User: The target is a bacterial DNA-binding transcriptional regulator of the ArsR family.

Target sequence: MPELLPQPTREEIDLSVVFSTLSDPLRRTAIAFLATLPDYEERNCVSFGFPVAKASLTHHFKILREAGLISQIDYGNRRASSLRRDDIEARFPGLLAMLTDELNREGGIEKAVNSAGKR

Starting binder: MKSYKDLNKRQKKALEEQYKLREEVLREKRKLKRRKKQGKNVEEQEVKIKKAEYILKESRKKLYELLRE

Advisor: Every structure and binding outcome here is computed rather than measured.

User: The first trial is Y64→L. In the binder's second helix, Y64 touches target Y40, S71 and S82, hydrogen-bonding to S82. What is the predicted effect?

Advisor: Reduced binding, with no reliable pose. Leucine probably cannot replace the ring's reach and polar tip. The starting design remains the parent, our running best.

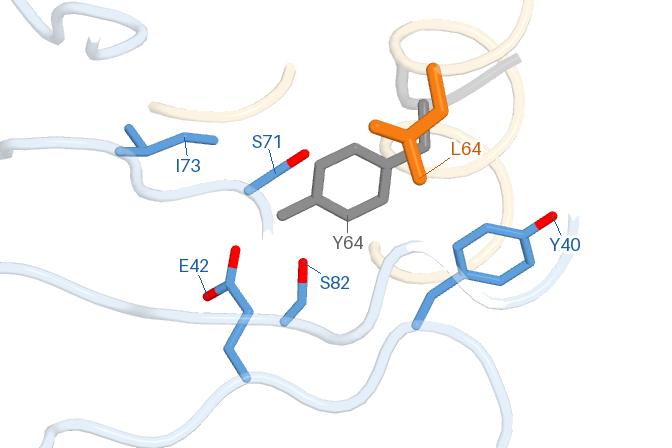
Y64→L, old side chain gray and new orange, with target Y40, S71 and S82 in blue. The close-ups each come from a single predicted structure, whose polar contacts are dashed; some don't hold up in repeat predictions, and the text doesn't count them.

User: Next is Y4→Q + L63→S. In the binder's opening loop, Y4 touches target E3 and pairs backbones with target L4; second-helix L63 grazes target I73. Which way does predicted binding move?

Advisor: Downward, and the pose becomes uncertain. Both swaps shed hydrophobic surface, so either could be responsible.

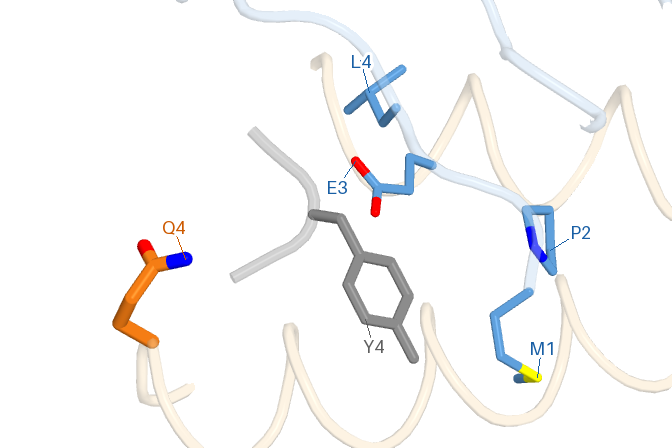
Y4→Q on the parent's pose, near target E3 and L4.

User: Would S3→G + R22→K strengthen the modelled grip? Loop residue S3 touches target P6; first-helix R22 salt-bridges target E42 and touches Y75.

Advisor: Yes, and this becomes the parent. G3 only skims target L4 and P6, while K22 keeps arginine's contacts but nears positive target R78. Binder Q18 now reaches target Y75, and binder Y64 reaches target E42. Glycine may let the loop settle, though neither swap is isolated.

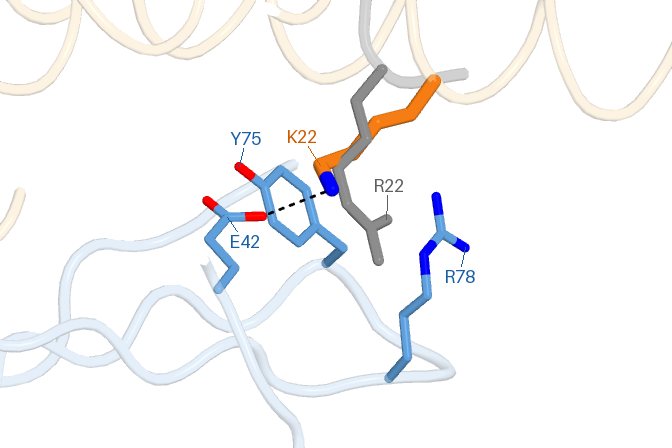
R22→K with target E42, Y75 and R78.

User: Does K2→H + R60→Y + K61→Y reduce predicted affinity? K2 pairs backbones with target Q7. In the second helix, R60 salt-bridges target E42 and K61 touches target Y40.

Advisor: Yes, sharply, leaving no dependable pose. Tyrosine cannot supply R60's charge, a plausible cause among these swaps.

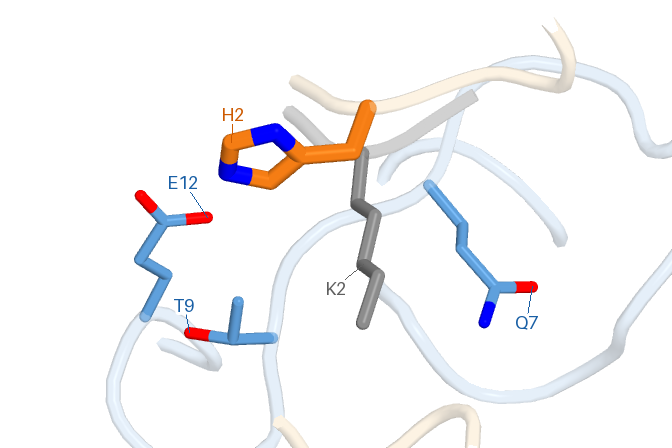
K2→H with target Q7, T9 and E12.

User: Is K2→I + K57→F + L66→K predicted to help? K2 has that backbone bond; second-helix K57 and L66 make no lasting target contact.

Advisor: Yes, and all three carry forward. I2 keeps the bond and adds target T9, F57 meets target Y40, and K66 stays clear. The added hydrophobic contact may outweigh binder K22 losing target E42 and Y75, but the credit cannot be divided.

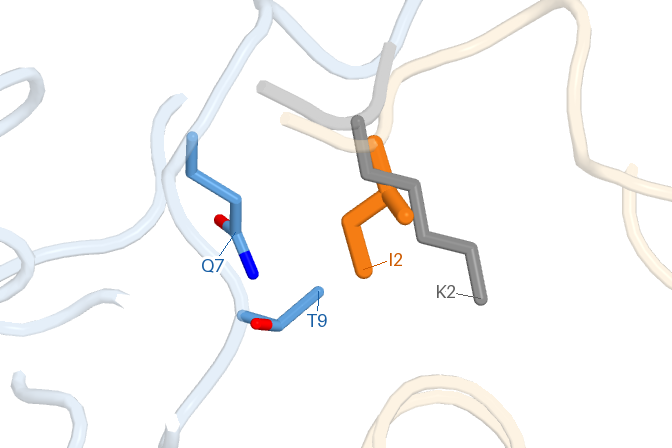
K2→I with target Q7 and T9.

User: Would L15→M + E16→M + K22→H be worth keeping? Along the first helix, L15 touches target P2 and I73, E16 touches target P2, and K22 grazes target E41.

Advisor: No, predicted binding falls steeply. Yet M15 adds target L4, M16 adds target M1, and H22 hydrogen-bonds to target R78. These contacts do not explain the loss.

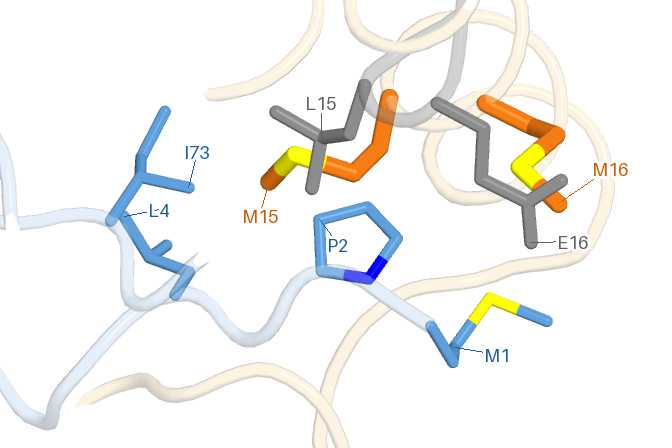
L15→M + E16→M with target M1, P2, L4 and I73.

User: What is expected of Y4→R + E16→M + L67→E? Y4 lies along target P2, E3 and L4, E16 touches target P2, and second-helix L67 touches target L4.

Advisor: Much weaker binding, without a settled pose. Placing charges around the target's hydrophobic L4 is a likely cost, though the swaps are not separated.

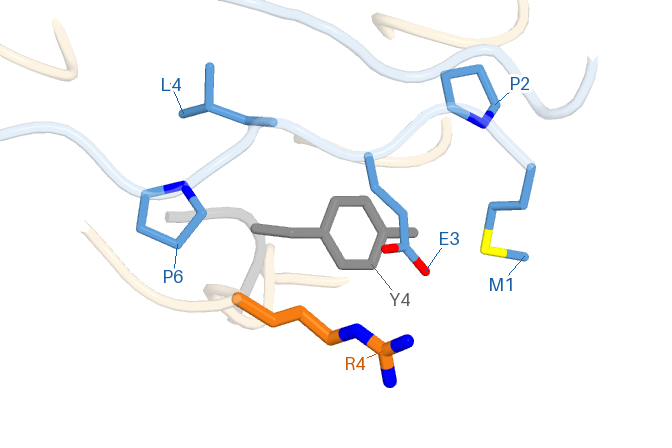
Y4→R on the parent's pose, near target P2, E3 and L4.

User: Where does Y4→F + Y19→R + R68→N take predicted binding? Y4 has those same contacts, first-helix Y19 touches target Y75, and second-helix R68 salt-bridges target D86, near positive R10.

Advisor: Far downward, with no trustworthy placement. Losing Y19's ring or R68's charge could matter more than Y4's hydroxyl, but this trial cannot tell.

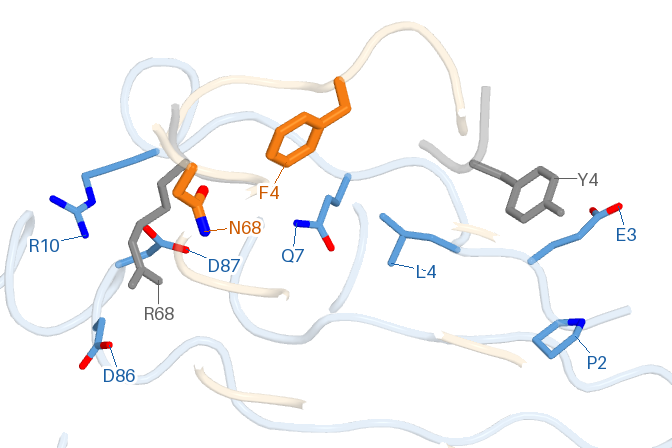
Y4→F + R68→N on the parent's pose, near target L4, R10, D86 and D87.

User: Would L63→F tighten the modelled grip? L63 now has no persistent target contact.

Advisor: Yes, greatly, making this the new parent. F63 has no persistent target contact either, so contacts do not explain the gain. The larger ring might brace the binder's helices in a suitable shape.

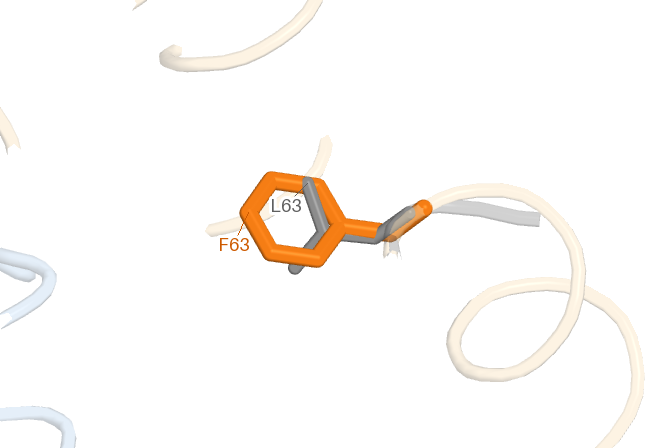
L63→F, with no target residue close enough to draw.

User: Does L15→K lower predicted affinity? L15 rests against target P2.

Advisor: Yes, severely, and no convincing pose remains. The patch around that proline probably suits a hydrophobic side chain and tolerates a charged one poorly.

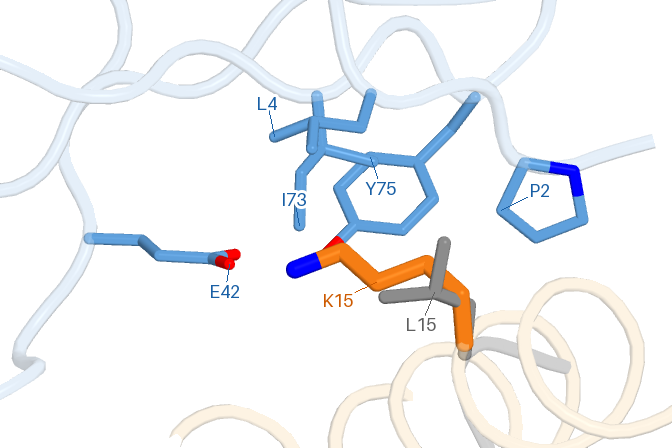
L15→K on the parent's pose, near target P2, L4 and I73.

User: Can L7→N + L67→S be expected to help? Both leucines, from the opening loop and second helix, touch target L4.

Advisor: No, it is predicted to be very detrimental. Neither replacement holds a target contact. The pose shifts, binder M1 leaves target P6, Q7 and P8, and binder F63 meets target L4. Small polar residues likely dismantle the hydrophobic cradle around L4.

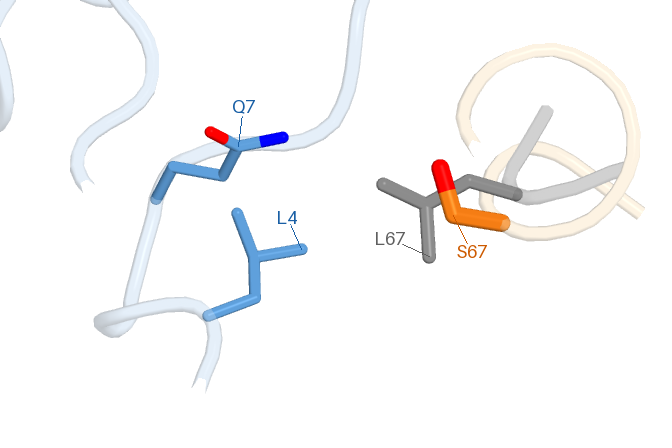
L67→S with target L4 and Q7.

User: Is M1→S worth adopting? The binder's first residue touches target P6, Q7 and P8, and its backbone hydrogen-bonds to target E12.

Advisor: Not especially; predicted binding barely changes, so M1 stays. Serine keeps only the backbone bond, suggesting that methionine's side chain contributes little.

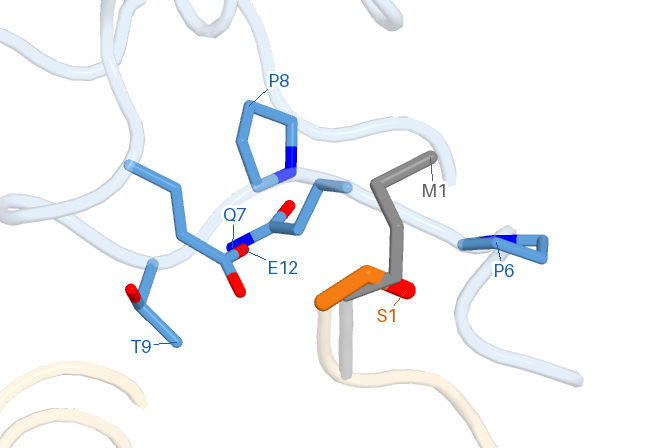
M1→S with target P6, Q7, P8 and E12.

User: What is the forecast for D6→N + Y64→E? Loop residue D6 has no regular target partner; Y64 touches target Y40 and S71.

Advisor: Greatly reduced binding. N6 stays clear, and E64 keeps Y40 but loses S71. New polar bonds from binder K22 and R60 do not compensate. The missing ring is the likelier cause, consistent with Y64→L.

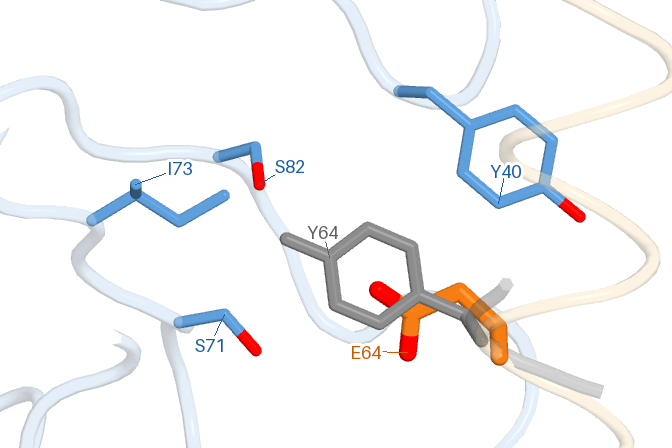
Y64→E with target Y40, S71, I73 and S82.

User: Which direction does predicted binding take with E16→D? E16 touches target P2.

Advisor: It stays about flat, and the parent keeps E16. The shorter acid touches target M1 instead, apparently an even trade.

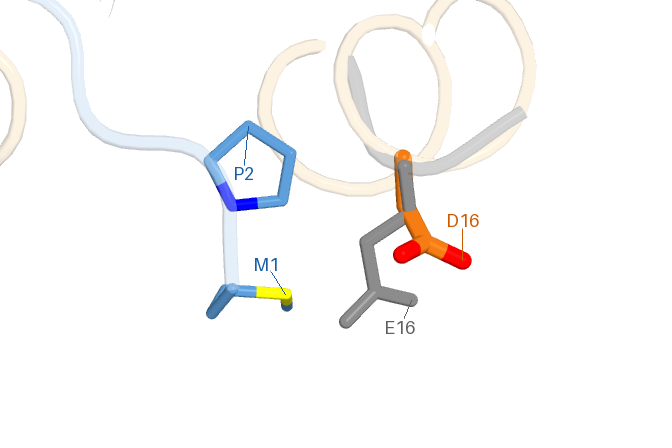
E16→D with target M1 and P2.

User: Would E16→P + Y64→R strengthen the computed grip? E16 touches target P2; Y64 touches target Y40 and S71.

Advisor: No, it weakens it greatly, and the pose is unresolved. Proline may disrupt the first helix, while arginine removes the ring at 64; either could suffice.

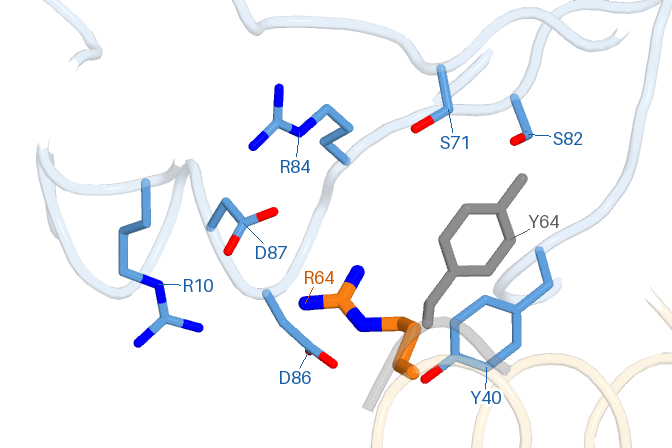
Y64→R on the parent's pose, near target Y40, S71 and S82.

User: Does Y4→K + L7→F + Y64→Q cost predicted affinity? Y4 and L7 both touch target L4, and Y64 touches target Y40 and S71.

Advisor: Yes, heavily, with no credible pose. Both tyrosine rings disappear together, which could explain it and leaves F7's own effect unknown.

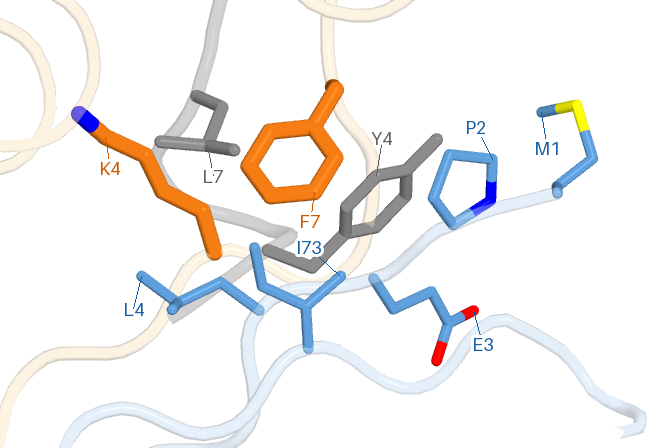
Y4→K + L7→F with target P2, E3 and L4.

User: Is I2→N + G3→E + R68→S beneficial in the model? I2 pairs backbones with target Q7, G3 skims target L4 through P6, and R68 salt-bridges target D86 and D87.

Advisor: No, predicted binding declines and the pose shifts. N2 loses the backbone bond, E3 touches target T9 but nears negative E12, and S68 merely brushes target D87. Lost bonds and charge repulsion may each contribute.

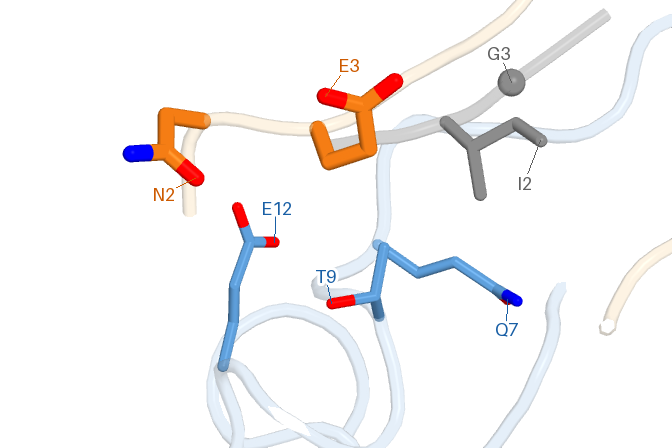
I2→N + G3→E near target Q7, T9 and E12, with the parent laid onto the new pose.

User: Would K22→M be worth keeping? K22 only grazes target E41.

Advisor: Not particularly; predicted binding is about the same, so K22 stays. Methionine touches target Y75 instead, suggesting that a positive charge here is dispensable.

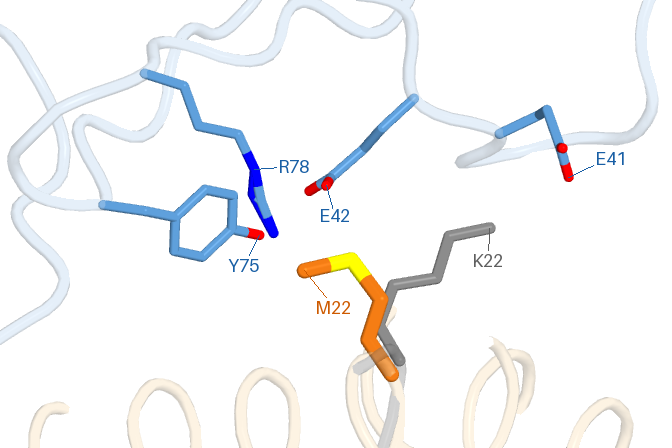
K22→M with target E41, E42, Y75 and R78.

User: Which design comes out best?

Advisor: The one carrying K2→I + S3→G + R22→K + K57→F + L63→F + L66→K. It has a confidently modelled interface and is predicted to bind far better than the start.

Final binder: MIGYKDLNKRQKKALEEQYKLKEEVLREKRKLKRRKKQGKNVEEQEVKIKKAEYILFESRKKFYEKLRE

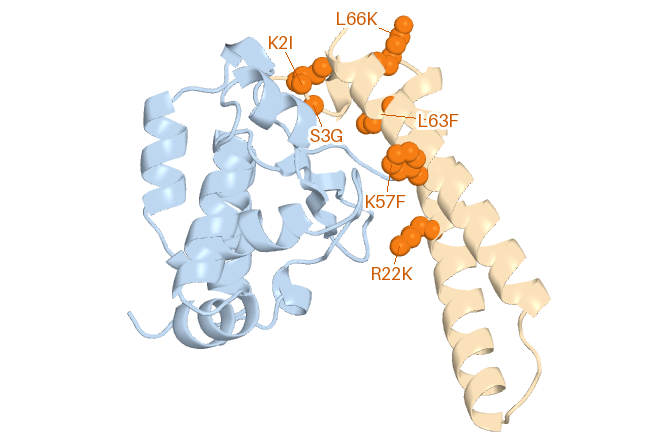
The whole final complex, target pale blue and binder pale orange, with changed side chains as orange spheres.

User: What does this target want from a binder?

Advisor: The predictions favor holding the target's N-terminal stretch through backbone bonds from binder positions 2 and 4, with Y4, L7 and L67 around target L4 and L15 against target P2. Nearby, they favor binder Y64 against target Y40 and S71, with F57 and K61 also meeting Y40. Phenylalanine at binder 63 gives the clearest single gain, apparently indirectly.

The best model also sets binder Y19 against target Y75 and has salt bridges from binder R60 to target E42, binder R68 to target D86 and D87, and binder E23 to target R78, though none is tested alone. Binder positions 1, 16 and 22 tolerate serine, aspartate and methionine, respectively.

The predictions argue against lysine at binder 15 and against losing the ring at 64. From combined swaps, they also disfavor polar or charged replacements around target L4 and stripping the binder's salt-bridging arginines.